This design review concerns the DUF4267 domain-containing protein from Coniochaeta and a two-helix minibinder of 86 residues made against it.

Target: MPYLQPSTWRILGLSVGAGYAGFGVWMALFPRHAAKTIFGYEGPESTEAGKMVSLLHQLLGSRDLTLAATIFIFLYRRQEKAAGMVIVSGTTLCYADAIGIYVRRGFAPALQLFTGASIWAAVGFGLMSSTTERVIKVT
Starting binder: SFAEKLIEGILKIAVKILEVLIKEAIEEVKEAAEEAKEAEEDDEADEEEKEIAEAELEEATDVLIALITSYLVHKQTLELFQFVIN

Predicted starting complex, target first:
């Protein structure tokens, strides 16, 4: 029976990693689209401000890709506690993003991200508590 | 603005907490490394005991790496945000 619970947390953790990878690719490869869609930037791209917005989103994309890669590596290595710690600590970034989205786009999209971040935090805490796999390793 | 101060505050607090956790995780790695060394050098230690000590060292090391990674990501985000609001 311990297999079922750790396997469930692993799948949930991989889903969080996929979410970070999706945001990371979006911001890194399509920074103008991400700036408009995620944060409501409507300025022209040809200005110095628009070019800076693009660069900053590419840097944020690298942030999210780093988190995704770290989560995938730890889950591959069966280090659920480490993966959970990355996920839990990463949710502070998501909450900061939600505040910025509230300022730029209003309450509803901010609530969506806040809710998603809270779900991801629960997954992270679940992974940190997942220790049953080591009990059954002999078999 | 209030939102800007709140975002900056959240990131600063996260950075400070991660600094404390990293210091604690360094000590946990040092303790696990000593226990693994003692198990390796003990002629009476069986194979299972050595495997448990190695697994604990690996976990402590990966926890430290996770915290350092999170710390660097939070520092980068804070510095980028401070650049944007100034």
């Amino acid at each position: 029976m311990p297999y079922l619970q750790p396997s469930t947390w692993r799948i949930l953790g991989l889903s969080v990693g996929a979410g970070y990878a999706g945001f990371g690719v979006w911001m890194a490869l399509f920074p103008r689209h991400a700036a408009k869609t995620i944060f409501g930037y409507e300025g022209p791209e040809s200005t110095e401000a628009g070019k800076m917005v693009s660069l900053l989103h590419q840097l944020l994309g690298s942030r999210d890709l780093t988190l995704a890669a770290t989560i995938f590596i730890f889950l591959y290595r069966r280090q659920e506690k480490a993966a959970g710690m990355v996920i839990v600590s990463g949710t502070t970034l998501c909450y900061a993003d939600a505040i910025g989205i509230y300022v730029r786009r209003g309450f509803a999209p901010a609530l969506q991200l806040f809710t998603g971040a809270s779900i991801w935090a629960a997954v992270g805490f679940g992974l940190m508590s997942s220790t049953t796999e080591r009990v059954i390793k002999v078999t | 603005s209030f939102a800007e101060k709140l975002i900056e505050g959240i990131l600063k607090i996260a950075v400070k907490i991660l600094e404390v956790l990293i210091k604690e995780a360094i000590e946990e790695v040092k303790e696990a490394a000593e226990e693994a060394k003692e198990a390796e050098e003990d002629d009476e230690a069986d194979e299972e005991e050595k495997e448990i000590a190695e697994a604990e060292l690996e976990e402590a090391t990966d926890v430290l790496i996770a915290l350092i990674t999170s710390y660097l990501v939070h520092k980068q985000t804070l510095e980028l945000f401070q650049f944007v609001i100034n």

Every structure and every binding outcome described here is computed from models of the two proteins together; nothing has been measured.

### Ala14 to Asn, Val63 to Ile

The first candidate makes two substitutions in the starting binder, one in each helix. The variant's predicted binding to the target falls far below that of the parent, so the parent stays. In the parent, binder Ala14 on helix 1 sits against target Thr92, and binder Val63 on helix 2 rests on target Lys81 and Met85. The model offers no reliable placement for either new side chain. Asn is larger and more polar than Ala, which may suit a close contact poorly, but the pair is not separated here.

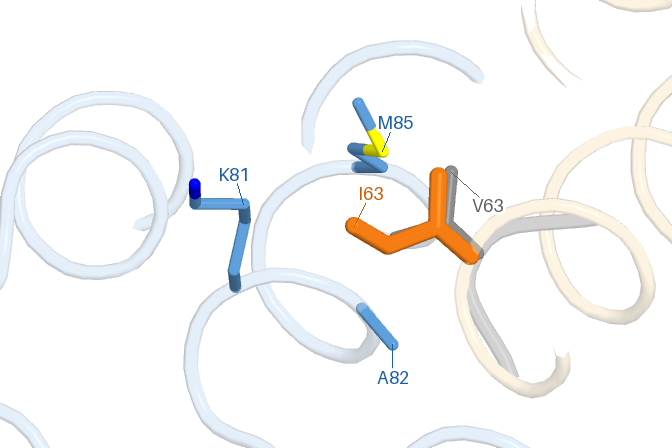
Close-up of binder Val63 to Ile, with the old side chain in gray, the new one in orange and target residues Lys81, Ala82 and Met85 in blue. Throughout, dashed lines are the polar contacts of just the one model drawn; the text counts only contacts that most of the models share.

### Leu11 to Ser, Glu59 to Ile, Gln76 to Met

This candidate carries one substitution on helix 1 and two on helix 2. Its consequence for complex formation with the target is a large predicted loss, and the parent is kept. All three positions are peripheral in the parent: Leu11 lightly meets target Leu93 and Ala96, Glu59 lies near Gln79, Lys81 and Arg134, and Gln76 grazes Leu59, Ser62 and Arg63. The variant has no dependable pose to read. One plausible factor is charge, since Ile at 59 removes an acid from beside two basic target residues.

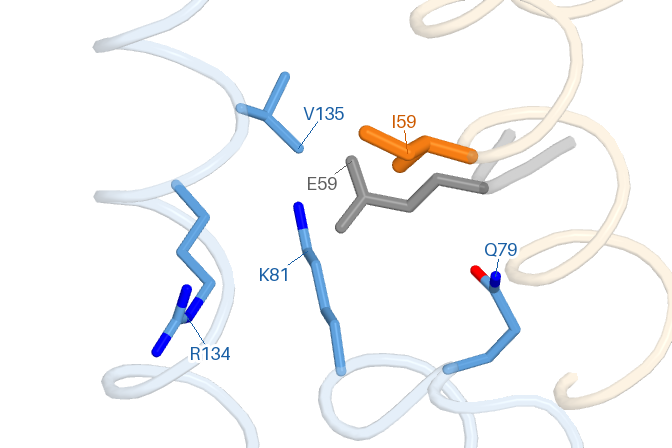
Close-up of binder Glu59 to Ile beside target residues Gln79, Lys81, Arg134 and Val135.

### Ile7 to Asp, Ala55 to Tyr, Glu58 to Tyr

Here an acid enters helix 1 and two tyrosines enter the start of helix 2. Scored against the target, the candidate shows essentially no predicted change in affinity, and the parent stays in place. Asp7 still lies against target Ile99 and now also Ala96. Tyr55 trades a faint touch on Arg134 for equally faint ones on Arg78 and Gln79. Glu58 loses its salt bridge with target Arg77, but Tyr58 hydrogen-bonds to the same arginine and packs on it and on Gln79. That replacement contact may offset the lost charge pairing.

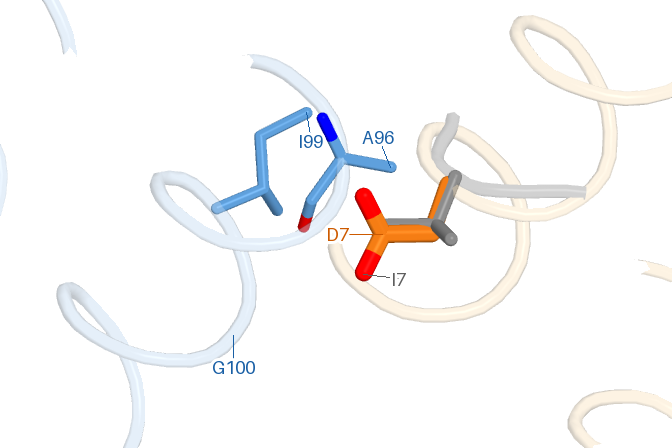
Close-up of binder Ile7 to Asp facing target residues Ala96, Ile99 and Gly100.

### Leu11 to Ile, Glu59 to Ile, Gln76 to Met

This candidate repeats two earlier substitutions, at 59 and 76, and puts Ile rather than Ser at 11. Together they lower predicted binding by a large margin, and the parent is retained. Position 11 keeps a greasy side chain this time, yet the result is as poor as with Ser, so lost hydrophobicity at 11 is unlikely to be the whole story. Suspicion moves to the shared pair, Ile59 and Met76, though neither is tested alone. With no trustworthy pose, the contacts cannot settle it.

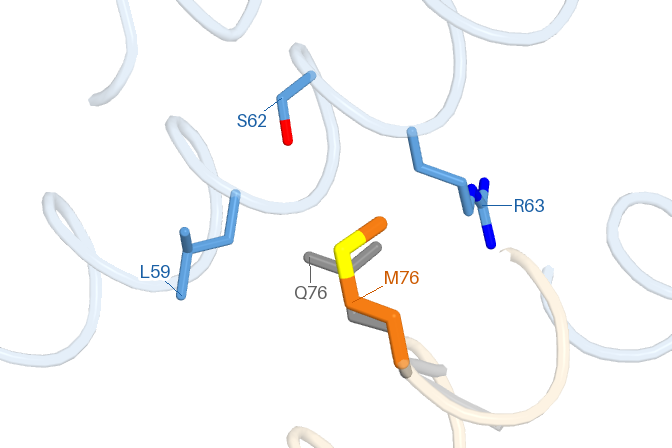
Close-up of binder Gln76 to Met near target residues Leu59, Ser62 and Arg63.

### Leu6 to Met, Ala66 to Tyr

One substitution falls on each helix, both at residues that touch the target. With them in place, the target is expected to be bound far less well than by the parent, which carries on unchanged. Parent Leu6 packs on target Ile99, and parent Ala66 lies against Phe74 and Ala82. The model places neither new residue with confidence. Leu to Met is a modest change in character, whereas Tyr is much bulkier than Ala, so crowding at 66 is the likelier problem, though this pairing cannot prove it.

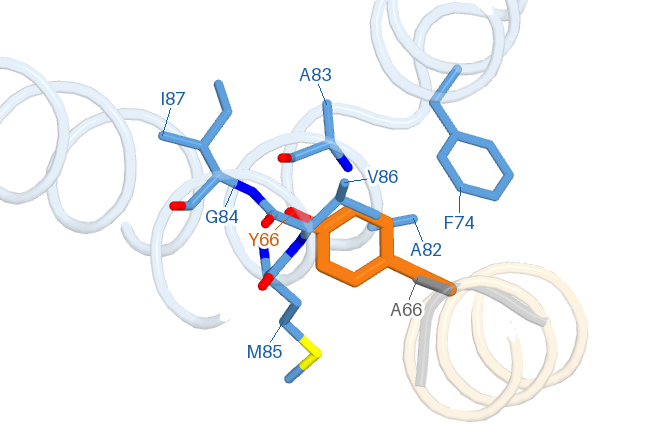
Close-up of binder Ala66 to Tyr, the variant laid onto the earlier design's pose, with target residues Phe74, Ala82, Ala83, Gly84, Met85, Val86 and Ile87.

### Ile7 to Val, Glu59 to Ile, Val63 to Ala

This candidate trims two hydrophobic side chains and again places Ile at 59. The changes leave the binder's modelled hold on the target much looser than the parent's, and none is carried forward. In the parent, Ile7 packs on target Ile99 and Val63 on Lys81 and Met85; smaller side chains at both positions would be expected to cover less of those surfaces. Ile59 has now been present in three heavy losses, always in company. The variant's pose is too uncertain to show which change matters most.

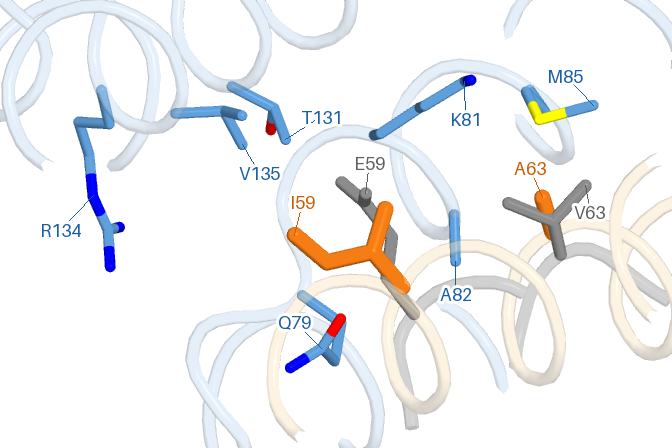
Close-up of binder Val63 to Ala and Glu59 to Ile, with target residues Gln79, Lys81, Ala82, Met85, Thr131, Arg134 and Val135.

### Ile7 to Phe, Glu51 to Val, Val84 to Asn

The substitutions here touch helix 1 and both ends of helix 2. The variant's predicted binding to the target is worse than the parent's, and the parent stands. Phe7 shifts its packing from target Ile99 to Ala96. Val51 gives up a slight contact with target Lys137, while Asn84 still rests on Leu56. Elsewhere, binder His74 no longer packs on target Ser89. A larger aromatic side chain at 7 may fit less well against Ile99, but the contacts do not single out a cause.

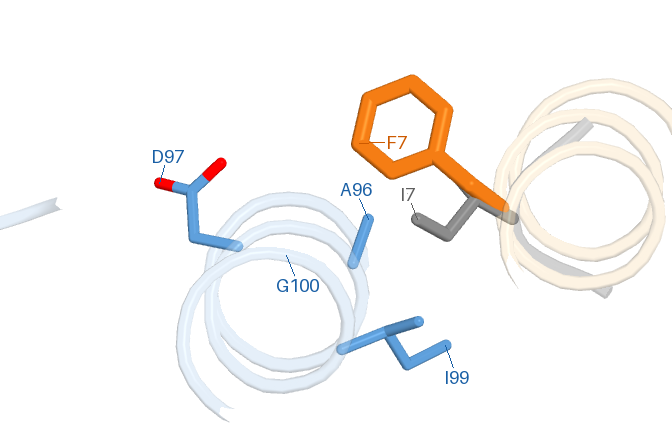
Close-up of binder Ile7 to Phe with target residues Ala96, Asp97, Ile99 and Gly100.

### Glu4 to Tyr, Glu79 to Asp

This candidate changes two acids, one near the start of helix 1 and one late in helix 2. Its consequence for complex formation is a predicted gain, so both substitutions are carried forward and the variant becomes the parent. Neither glutamate has a steady contact with the target beforehand. Tyr4 comes to lie lightly by target Val103, a nonpolar neighbor that an aromatic ring suits better than a charge does. Asp79 still meets nothing. The new touch is slight, so it explains the gain only tentatively.

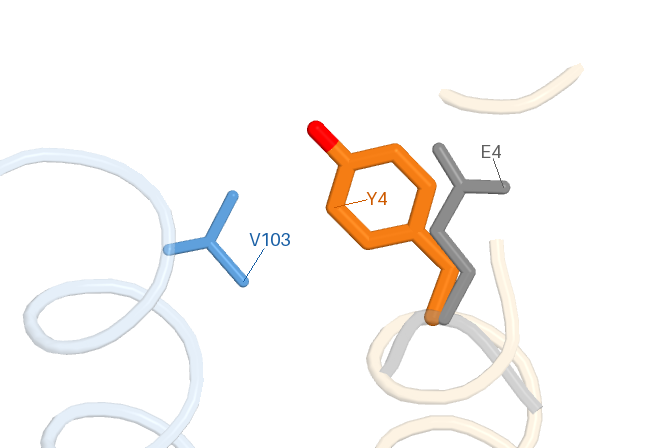
Close-up of binder Glu4 to Tyr beside target residue Val103.

### Ile10 to Thr, Glu58 to Asp, Ser70 to Thr

Working from the new parent, this candidate alters one residue on helix 1 and two on helix 2. Scored against the target, it shows a large predicted loss in affinity, and the parent is unchanged. Parent Ile10 brushes target Thr92 and Ile99, Glu58 forms a salt bridge with Arg77, and Ser70 hydrogen-bonds to Ser89. Asp keeps the charge at 58 but is shorter, and Thr keeps the hydroxyl at 70 but adds bulk. No confident placement survives, so the loss cannot be assigned to one of them.

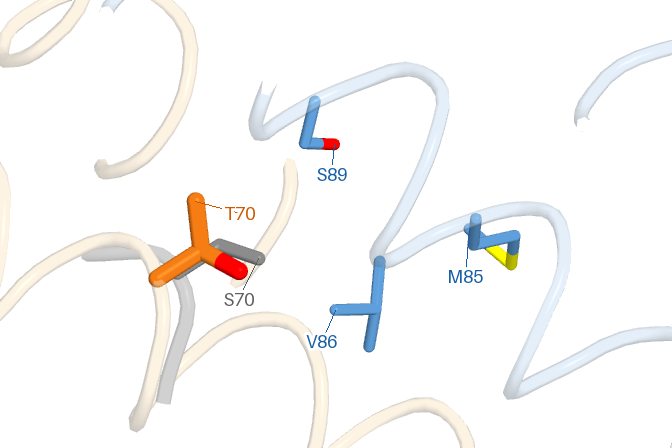
Close-up of binder Ser70 to Thr near target residues Met85, Val86 and Ser89.

### Ile52 to Lys, Glu59 to Asp, Phe83 to Gln

All three substitutions lie on helix 2. Together they sharply lower predicted binding, and the parent remains. Position 52 has no steady target contact before or after. At 59, Glu packs on target Lys81, while Asp instead forms a salt bridge with Arg134. At 83, Phe packs on target Met52, and Gln finds no steady partner. The lost hydrophobic contact at 83 is the clearest deficit, and the new salt bridge evidently does not make up for the set as a whole.

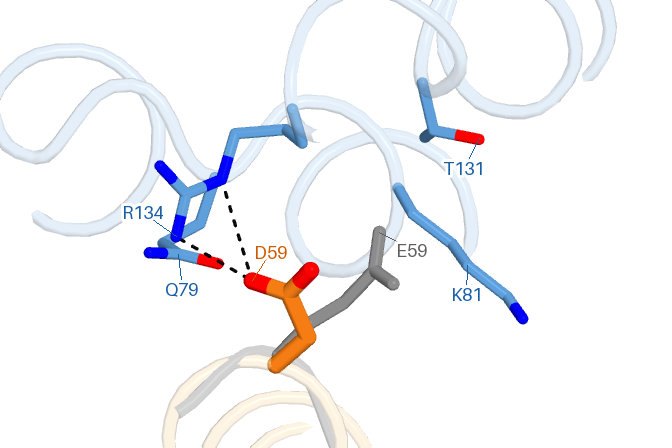
Close-up of binder Glu59 to Asp with target residues Gln79, Lys81, Thr131 and Arg134.

### Glu58 to Lys, Asp62 to Ser, Ser70 to Ala

This candidate removes both acids that face target Arg77, and a hydroxyl further along helix 2. Even so, the target is expected to be bound about as well as by the parent, which is kept. Lys58 sits near Arg77 with like charge but packs on Gln79. Ser62 loses the salt bridge while still packing on Phe74 and Gln79. Ala70 only grazes Ser89, where Ser had hydrogen-bonded. Binder Val73 gains packing on target Leu93, and the retained and added packing may balance the lost polar contacts.

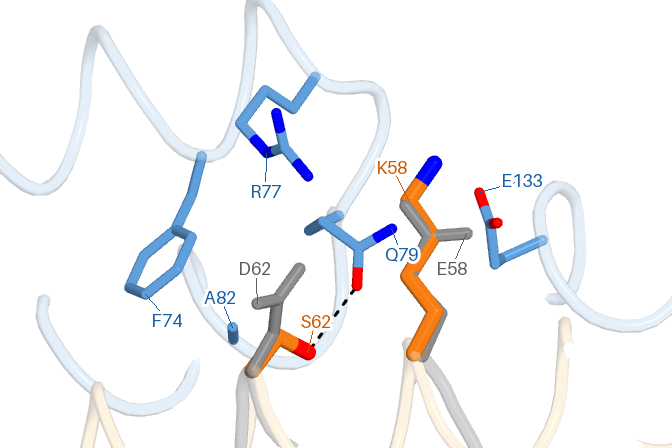
Close-up of binder Asp62 to Ser and Glu58 to Lys with target residues Phe74, Arg77, Gln79, Ala82 and Glu133.

### Val15 to Leu, Glu24 to Lys, Thr69 to Ile

Two substitutions fall on helix 1 and one on helix 2. They leave the binder's modelled hold on the target tighter than the parent's, so all three are carried forward in a new parent. Positions 15 and 24 have no steady target contact in either version. Thr69 packs on target Thr70, and Ile69 does the same. Ile presents more nonpolar surface there, which may help, but the listed contact is unchanged and the gain cannot be credited to it alone.

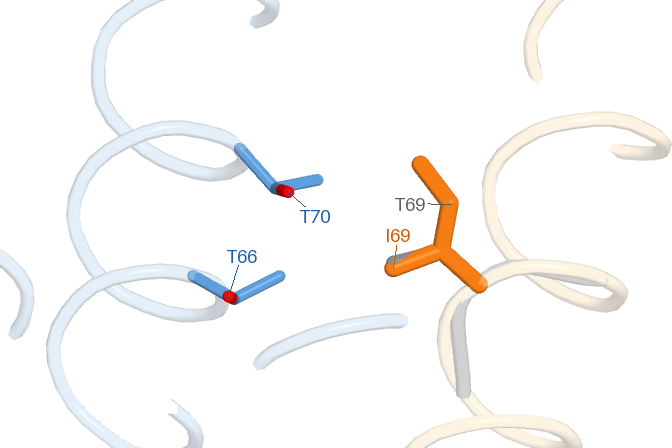
Close-up of binder Thr69 to Ile beside target residues Thr66 and Thr70.

### Glu58 to Lys, Ile65 to Val

This candidate returns Lys to position 58 and shortens a hydrophobic residue on helix 2. The variant's predicted binding to the target roughly matches the parent's, and the parent stays. Lys58 gives up the salt bridge with target Arg77 and only grazes Gln79. Val65 still packs on target Phe74, as Ile did. Both are branched and nonpolar, which probably explains why that contact persists. Once more, losing the charge pair at 58 brings no clear predicted penalty.

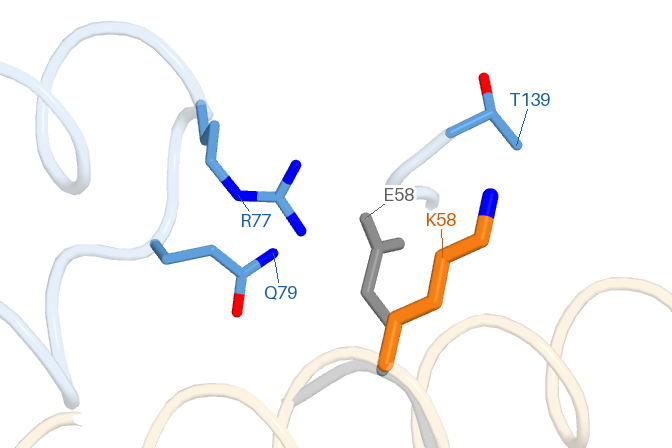
Close-up of binder Glu58 to Lys with target residues Arg77, Gln79 and Thr139.

### Glu58 to Asn, Ala66 to Tyr, Ser70 to Phe

Three helix 2 positions change, two of them to large aromatic residues. The consequence for complex formation is a severe predicted loss, and the parent is retained. Parent Ala66 packs on target Phe74 and Ala82, and Ser70 hydrogen-bonds to Ser89. Since position 58 tolerates other residues without its salt bridge, the added bulk at 66 and 70 is the more likely trouble. The pose is not reliable enough to confirm that.

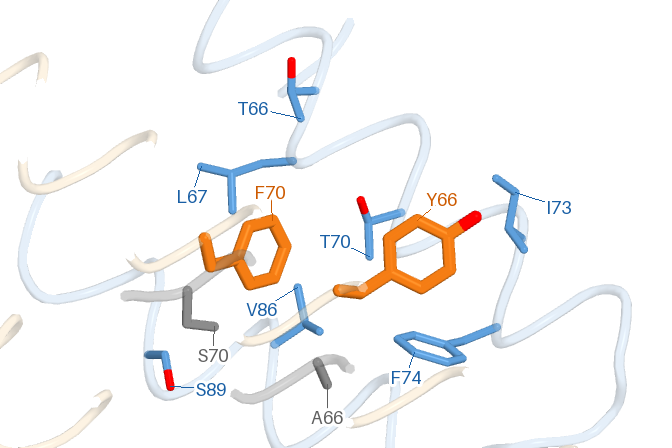
Close-up of binder Ala66 to Tyr and Ser70 to Phe with target residues Thr66, Leu67, Thr70, Ile73, Phe74, Val86 and Ser89.

### Val63 to Ile, Val84 to Ala, Ile85 to Thr

This candidate enlarges one helix 2 side chain and changes two near the binder's end. Scored against the target, it shows a predicted gain in affinity, and all three substitutions pass into the new parent. Ile63 keeps Val's packing on target Lys81 and Met85 and adds Ala82, as a slightly longer nonpolar side chain could. Ala84 merely grazes Leu56, where Val had packed, and position 85 meets nothing steadily. The wider contact at 63 is a reasonable, though unisolated, explanation.

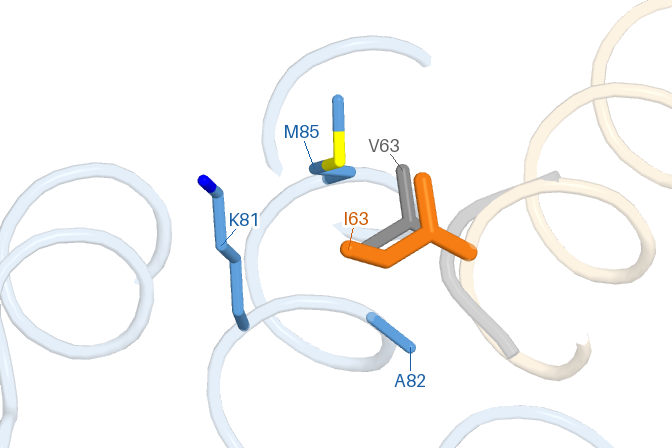
Close-up of binder Val63 to Ile with target residues Lys81, Ala82 and Met85.

### Ile10 to Asn, Ile69 to Gln, Leu80 to Asn

Three hydrophobic residues become polar amides. Together they greatly lower predicted binding, and the parent is kept. Asn10 gains a hydrogen bond to the backbone of target Thr92, and Gln69 still packs on Thr70. Asn80, however, only brushes target Leu59, where Leu had packed. Binder Leu6 also loses its packing on Ile99, and binder Thr77 its hydrogen bond to Arg63. Polar side chains are poor substitutes beside nonpolar target residues, which fits the loss at 80.

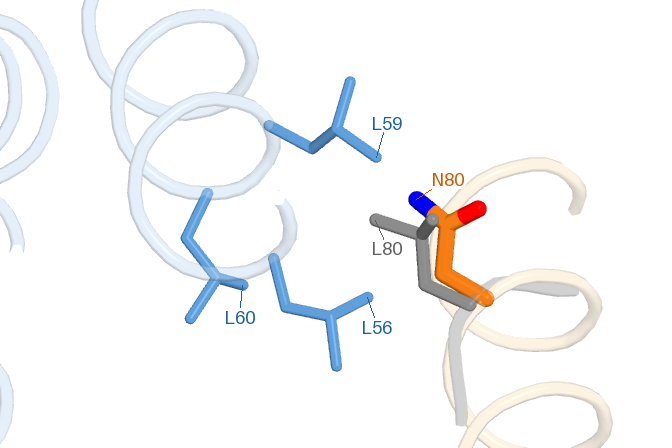
Close-up of binder Leu80 to Asn near target residues Leu56, Leu59 and Leu60.

### The overall best

The best design is the parent of that last candidate. It combines Glu4 to Tyr, Glu79 to Asp, Val15 to Leu, Glu24 to Lys, Thr69 to Ile, Val63 to Ile, Val84 to Ala and Ile85 to Thr, and is predicted to bind far better than the starting binder.

Final binder: SFAYKLIEGILKIALKILEVLIKKAIEEVKEAAEEAKEAEEDDEADEEEKEIAEAELEEATDILIALIISYLVHKQTLDLFQFATN

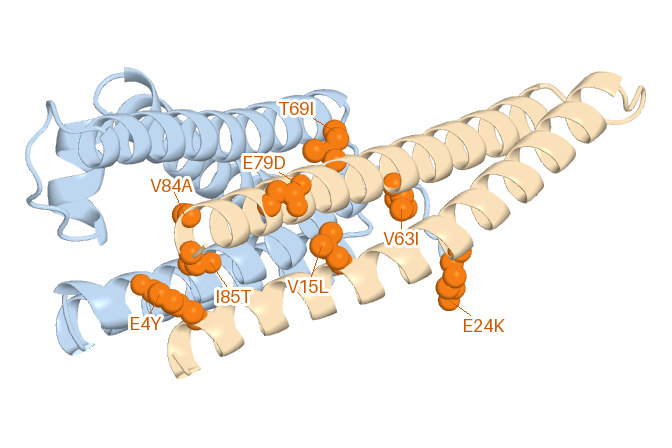
The whole final complex, with the target in pale blue, the binder in pale orange and the side chains that differ from the start as orange spheres.

### What this target wants from a binder

The predictions favor a mostly nonpolar face along binder helix 2, supported by Leu6 and Ile7 of helix 1 against target Ile99. At 63, a branched hydrophobic residue suits target Lys81, Ala82 and Met85; Ile appears in the best design, although it also appeared in a losing pair with Asn14. Position 65 accepts Ile or Val against Phe74. Leu80 and Phe83 are best left hydrophobic against Leu59 and Met52, since polar replacements weakened those contacts within heavily losing sets.

Position 66 calls for a small side chain: both candidates with Tyr there fared far worse, each alongside other changes. Ser70 can become Ala without a clear cost, while Thr and Phe both came in poor combinations. His74, never altered, hydrogen-bonds to Ser89 and Thr92 and is sensibly left alone.

Charge opposite target Arg77 appears helpful at most. Tyr or Lys at 58, and Ser at 62, appeared in candidates that held level, though Asp and Asn at 58 were in losing ones. Glu59 deserves more caution, because every candidate that replaced it, with Ile or Asp, fell far behind. Polar residues at 10 also came only with large losses. Position 7 gives no simple rule: Asp was tolerated, while Phe and Val sat in losing sets.

Several gains include residues with no steady target contact, and their share remains unknown. Testing the substitutions at 4, 59, 63, 66 and 69 singly would show which of these lessons stand on their own.